An antibody Fv against a DUF2087 domain protein

The starting design is an antibody Fv that sits astride a surface loop of its target, a DUF2087 domain-containing protein from Streptomycetaceae, and leans on the neighboring helices. All structures here are modelled, and every verdict on binding comes from computation rather than experiment.

Target sequence: MSENAATGPRAVTALFPRGRLTAIPRKTARREQVLVHLSETLFERDRDYSEREVNEALLTVHDDFSALRRHLVIGGHLSRTRDGSSYRRGK

Starting design: VH: EVQLQESGPGLVKPGGSLSLSCAASGFTFDIYSMSWVRQTPERGLEWVAYINPDGSTKYAPSTVKGRFTVSRDNAKNTLYLQMNSLTSEDTAVYYCAAITPVGGPYLLYWGQGTLVTVSS VL: DIQMTQSPASLSASVGDRVTITCRASENILILLAWYQQKPGKSPKLLVYNAKKLQEGVPSRFSGSGSGTDFSLTISSLQPEDFATYYCQHYRKFPDTFGSGTKLEIK

Residues are numbered sequentially along each chain, not by an antibody convention. The target's Arg18 lies among heavy-chain Ser33, Tyr50, Ile99 and Pro105 and forms a salt bridge with light-chain Asp96. Heavy-chain CDR-H3 makes backbone hydrogen bonds with target Gly19, while CDR-H1 rests against target Arg10 and Thr13. Light-chain CDR-L1 covers the helix bearing target Glu56, Leu59 and Thr60. Each trial is compared with the incumbent, the best design so far.

Trial 1. Heavy-chain Gly104 to Arg, with light-chain Leu32 to Ala, is predicted to impair binding. Gly104, in CDR-H3, lies lightly against target Arg18, Gly19, Arg20 and Thr60, and Leu32 rests on Thr60. The variant cannot be placed on the target reliably. One mutation brings a long cation toward the target's arginines and the other trims a hydrophobic contact, so either could be responsible.

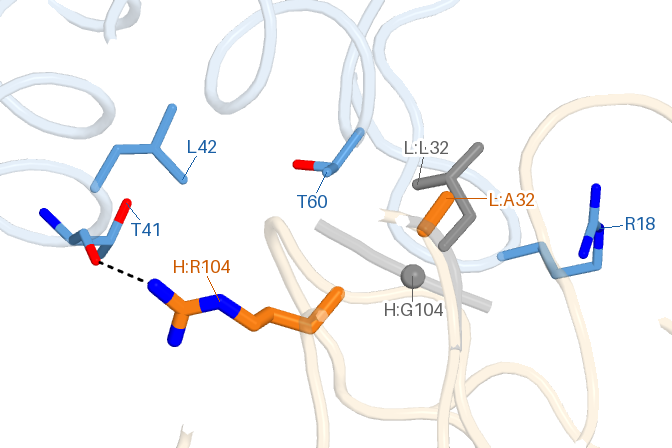
Heavy-chain Gly104 to Arg and light-chain Leu32 to Ala with target Arg18, Thr41, Leu42 and Thr60, showing old side chains in gray, new ones in orange and target residues in blue. The close-ups each come from a single predicted structure, whose polar contacts are dashed; the text follows the consensus of the predictions, so the two can differ.

Trial 2. For heavy-chain Asp30 to Ser together with heavy-chain Pro101 to Gly, the predicted effect is negative. Asp30 grazes target Arg10 in the incumbent, and Pro101 sits against target Thr13. Again no dependable complex emerges. Losing a negative charge near an arginine may matter, as may loosening CDR-H3 with a glycine, but the trial cannot separate them.

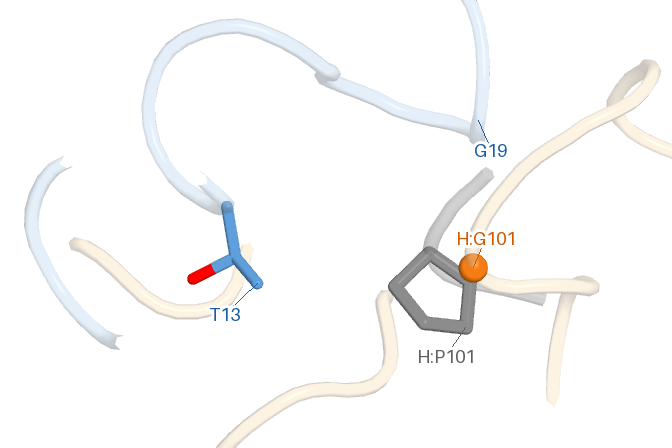
Heavy-chain Pro101 to Gly, with target Thr13 and Gly19.

Trial 3. Heavy-chain Ser33 to Arg is predicted to weaken binding. This small CDR-H1 residue touches target Arg18 and hydrogen-bonds to its backbone. With arginine there, the model finds no convincing arrangement. The likely reason is that a bulky, positive side chain crowds and repels the very residue it has to accommodate. The starting design remains the incumbent.

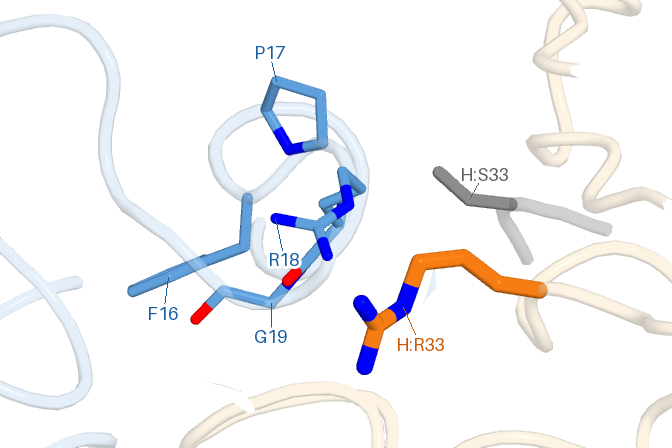
Heavy-chain Ser33 to Arg, with target Phe16, Pro17, Arg18 and Gly19.

Trial 4. Heavy-chain Pro53 to Gln is predicted to improve binding. The proline, in CDR-H2, has no consistent contact with the target, whereas the glutamine hydrogen-bonds to the backbone of target Phe16. Elsewhere, the backbone of heavy-chain Gly104 gains a hydrogen bond to target Arg20, and light-chain Leu32 now reaches target Leu59. A flexible amide seems well suited to the exposed backbone of this loop. Gln53 is carried forward.

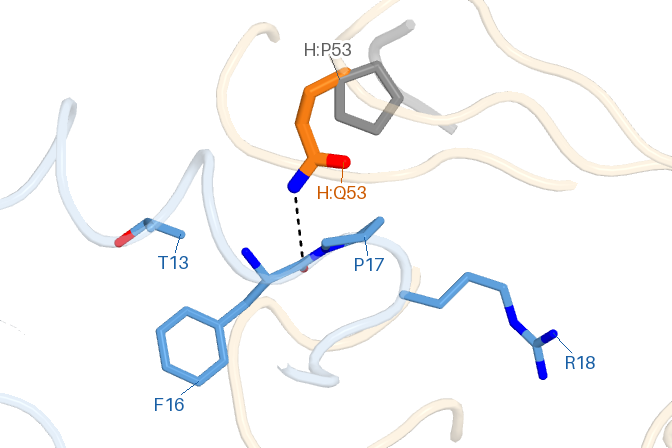
Heavy-chain Pro53 to Gln, with target Thr13, Phe16, Pro17 and Arg18.

Trial 5. Combining heavy-chain Pro101 to Leu with light-chain Phe94 to Leu is expected to hurt. Position 101 only skims the target's Phe16 and Gly19 with either side chain, and the leucine gives up a faint touch on Thr13. In CDR-L3, Leu94 sits more firmly against target Arg18 than the phenylalanine does. However, heavy-chain Ser33 loses its close fit with Arg18, and heavy-chain Asn52 its fit with target Pro17, which may outweigh that gain.

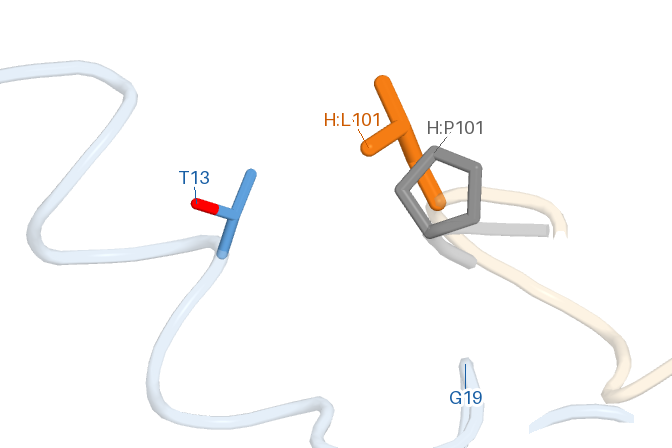
Heavy-chain Pro101 to Leu, with target Thr13 and Gly19.

Trial 6. Light-chain Phe94 to Leu, now alone, is predicted to diminish binding sharply. The leucine again closes on target Arg18, and heavy-chain Asp30, Tyr50 and Pro105 pick up contacts with target Arg10, the Arg18 backbone and Arg20, respectively. Against that, heavy-chain Ser33 no longer nestles against Arg18, heavy-chain Gly104 loses its bond to Arg20, and light-chain Leu32 leaves target Leu59. This mixed exchange does not readily explain so large a drop, but it shows that a closer local contact need not make a better design.

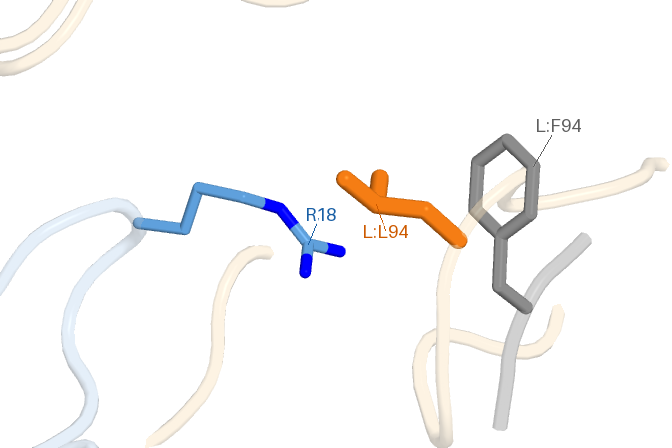
Light-chain Phe94 to Leu, with target Arg18.

Trial 7. Heavy-chain Tyr50 to Asp, paired with light-chain Phe94 to Leu, is predicted to strengthen binding. Tyr50 lies against target Arg18 and hydrogen-bonds to it; the aspartate stays in contact and forms a salt bridge. Leu94 settles against the same arginine, and heavy-chain Asn52 gains a hydrogen bond to its backbone. Since Leu94 alone is unfavorable on this same incumbent, Asp50 makes the difference, probably by complementing the arginine's charge. We cannot tell whether the leucine helps in its company, but both join the incumbent.

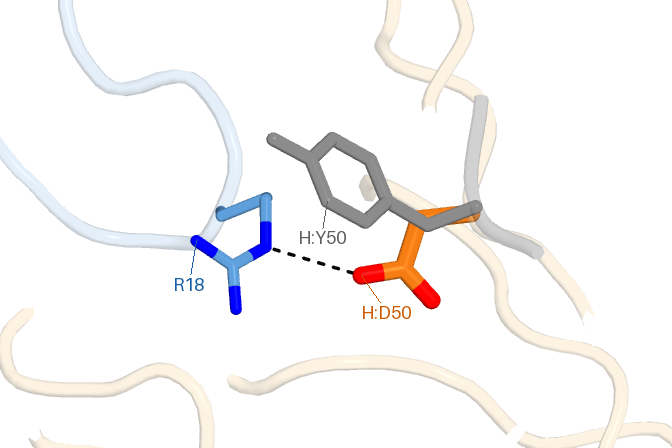
Heavy-chain Tyr50 to Asp, with target Arg18.

Trial 8. With heavy-chain Gly104 to Asp, the predicted effect is strongly negative. The glycine's backbone hydrogen-bonds to target Arg20, and the variant has no trustworthy bound position at all. An acid might look attractive beside the target's arginines, yet it fails here, as arginine does in trial 1. That points to a lack of room, or to a backbone shape that only glycine adopts easily.

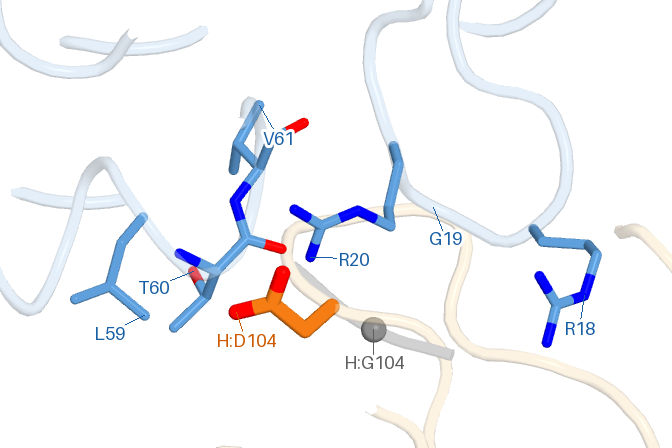
Heavy-chain Gly104 to Asp, laid onto the earlier design's pose, with target Arg18, Gly19, Arg20 and Thr60.

Trial 9. Heavy-chain Asp50 to Glu, along with light-chain Leu32 to Gly, is predicted to impair binding severely. The glutamate keeps both the contact and the salt bridge with target Arg18, although heavy-chain Ser33 loses its snug fit there. Gly32 gives up the leucine's hold on target Leu59 and Thr60, and light-chain Arg92 ends up near the like-charged target Arg20. The missing hydrophobic contact is a plausible cause, but the longer acid may contribute too.

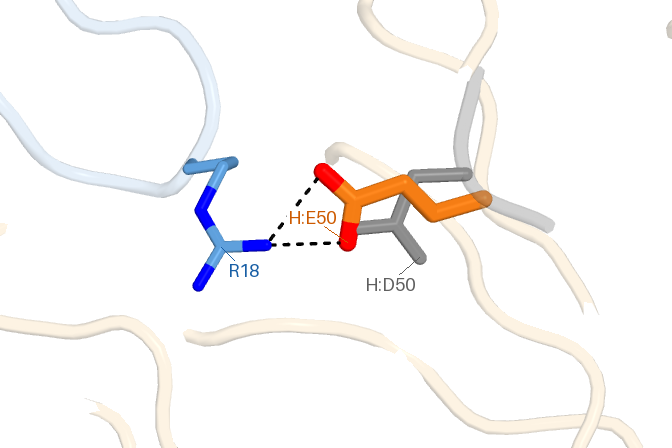
Heavy-chain Asp50 to Glu, with target Arg18.

Trial 10. Heavy-chain Ile31 to Ser and heavy-chain Pro101 to Leu are together predicted to boost binding. In CDR-H1, the isoleucine leans on target Arg10, while the smaller serine sits against target Thr13. Leu101 stays peripheral, brushing Thr13 as well as the Phe16 and Gly19 that the proline brushes. Heavy-chain Tyr59 comes into contact with target Arg18, and heavy-chain Asn52 loses its bond to that residue's backbone. A small polar side chain may let CDR-H1 settle better on the helix, though neither mutation is tested alone. Both are carried forward.

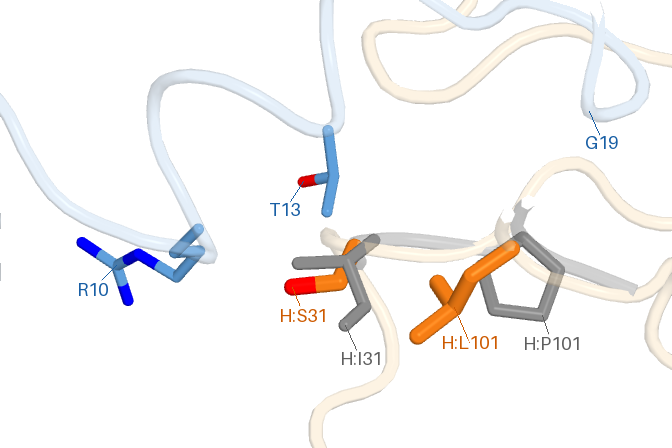
Heavy-chain Ile31 to Ser and Pro101 to Leu, with target Arg10, Thr13 and Gly19.

Trial 11. Heavy-chain Tyr59 to Thr, with heavy-chain Gly104 to His, is expected to hurt a great deal. In the incumbent, the Tyr59 ring lies against target Arg18, and Gly104 just grazes the target loop and Thr60. The variant yields no credible complex. Threonine may be too short to reach the arginine, but the earlier results at position 104 make the histidine at least as suspect.

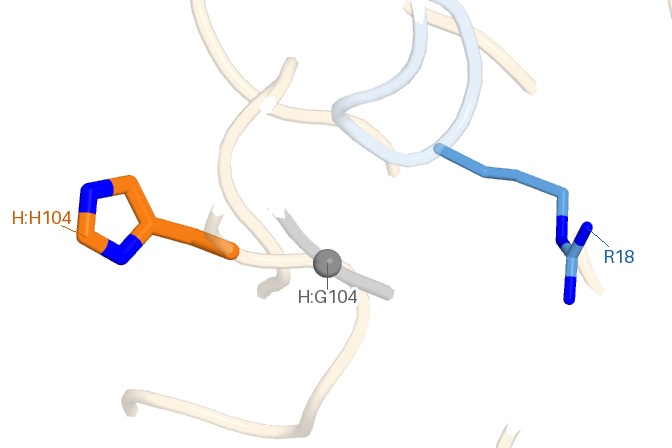
Heavy-chain Gly104 to His, laid onto the earlier design's pose, with target Arg18.

Trial 12. Heavy-chain Gly103 to Leu is predicted to weaken binding greatly. This CDR-H3 glycine pairs with target Gly19 through a backbone-to-backbone hydrogen bond, and with leucine the model cannot settle on a binding mode. Such pairing needs the two main chains to approach closely, which a branched side chain probably obstructs.

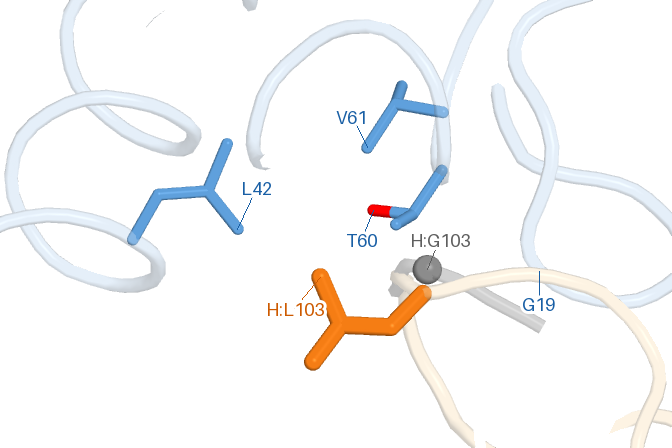
Heavy-chain Gly103 to Leu, with target Gly19, Leu42, Thr60 and Val61.

Trial 13. The predicted effect of heavy-chain Gly103 to Arg plus light-chain Leu94 to Lys is also strongly negative. The mutations replace the partner of target Gly19 and a hydrophobic neighbor of target Arg18, and the complex becomes too uncertain to describe. Bulk at position 103 could suffice, as the previous trial suggests, while Lys94 would add a positive charge beside Arg18.

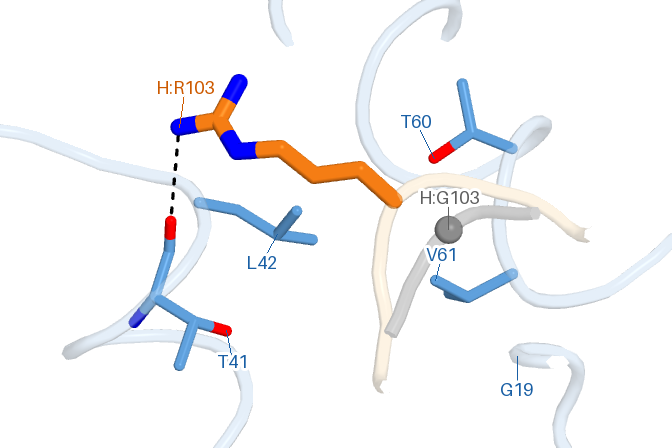
Heavy-chain Gly103 to Arg, with target Gly19, Thr41, Leu42, Thr60 and Val61.

Trial 14. Heavy-chain Gly104 to Arg, this time by itself, is predicted to diminish binding drastically. The glycine's light contacts with target Arg18, Gly19, Arg20 and Thr60 give way to no reliable fit. On this incumbent, then, the arginine does the damage without any change at light-chain Leu32. With acidic, basic and aromatic replacements all appearing in losing variants, space or backbone geometry is a likelier constraint than charge.

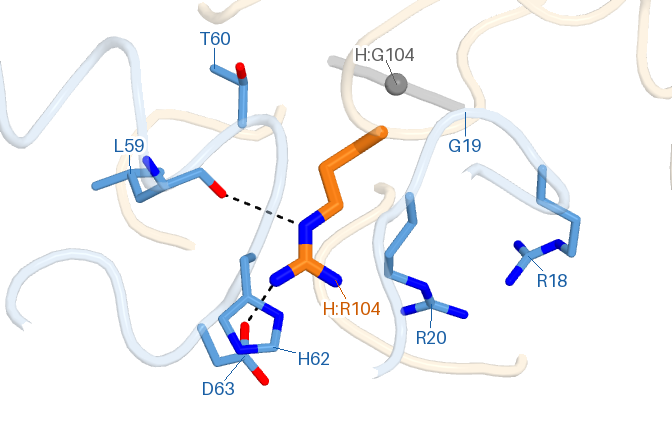
Heavy-chain Gly104 to Arg, with target Arg18, Gly19, Arg20 and Thr60.

Trial 15. Heavy-chain Ser31 to Thr, with light-chain Ile31 to Tyr, is predicted to impair binding. The threonine keeps the serine's contact with target Thr13 and adds Arg10, which heavy-chain Asp30 also meets. The tyrosine keeps the isoleucine's contact with target Glu56, hydrogen-bonds to its backbone and reaches target Leu59, while light-chain Leu32 loses Leu59. The ring may be displacing a useful neighbor, but the contacts, mostly gains, do not clearly explain the result. The incumbent stays.

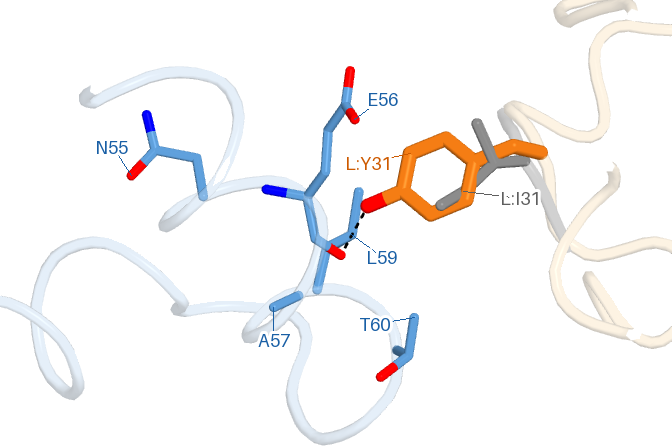
Light-chain Ile31 to Tyr, with target Glu56, Leu59 and Thr60.

The best design overall is the one from trial 10, carrying heavy-chain Ser31, Asp50, Gln53 and Leu101 and light-chain Leu94. It is predicted to bind far better than the starting design, and its interface is modelled with confidence.

Final design: VH: EVQLQESGPGLVKPGGSLSLSCAASGFTFDSYSMSWVRQTPERGLEWVADINQDGSTKYAPSTVKGRFTVSRDNAKNTLYLQMNSLTSEDTAVYYCAAITLVGGPYLLYWGQGTLVTVSS VL: DIQMTQSPASLSASVGDRVTITCRASENILILLAWYQQKPGKSPKLLVYNAKKLQEGVPSRFSGSGSGTDFSLTISSLQPEDFATYYCQHYRKLPDTFGSGTKLEIK

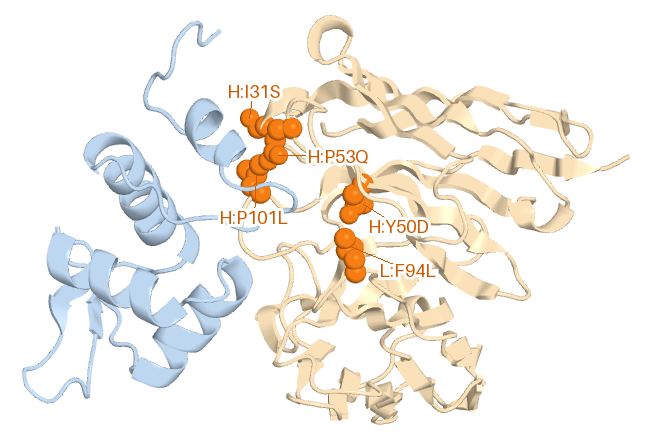
The final complex, with the target in pale blue, the binder in pale orange and the side chains that differ from the start as orange spheres.

What does this target want from a binder? The predictions favor, above all, an acidic, close-fitting pocket for its Arg18. Heavy-chain Asp50 and light-chain Asp96 supply the salt bridges, small heavy-chain Ser33 bonds to the arginine's backbone, and heavy-chain Tyr59, Ile99 and Pro105 and light-chain Leu94 form the walls. They also favor reaching the target's backbone, with glycines at heavy-chain 103 and 104 beside Gly19, and a polar heavy-chain Gln53 that, in the final model, bonds to Thr13 and Phe16.

Around that core, the favored design places heavy-chain Ser31 on target Thr13, heavy-chain Val102 on Phe16 and His37, and light-chain Leu30 and Leu32 on the Leu59 and Thr60 patch. Heavy-chain Asp30 pairs with target Arg10 and light-chain Lys52 with Glu56, although light-chain Lys53 remains close to the like-charged Arg47. These outer roles are less certain, as none is tested alone.

The predictions argue against side chains at heavy-chain 103 or 104, bulky positive residues around Arg18, and Leu94 in the light chain without the heavy-chain Asp50 that accompanies it. More tentatively, they discourage shrinking light-chain Leu32 or crowding it with a larger neighbor.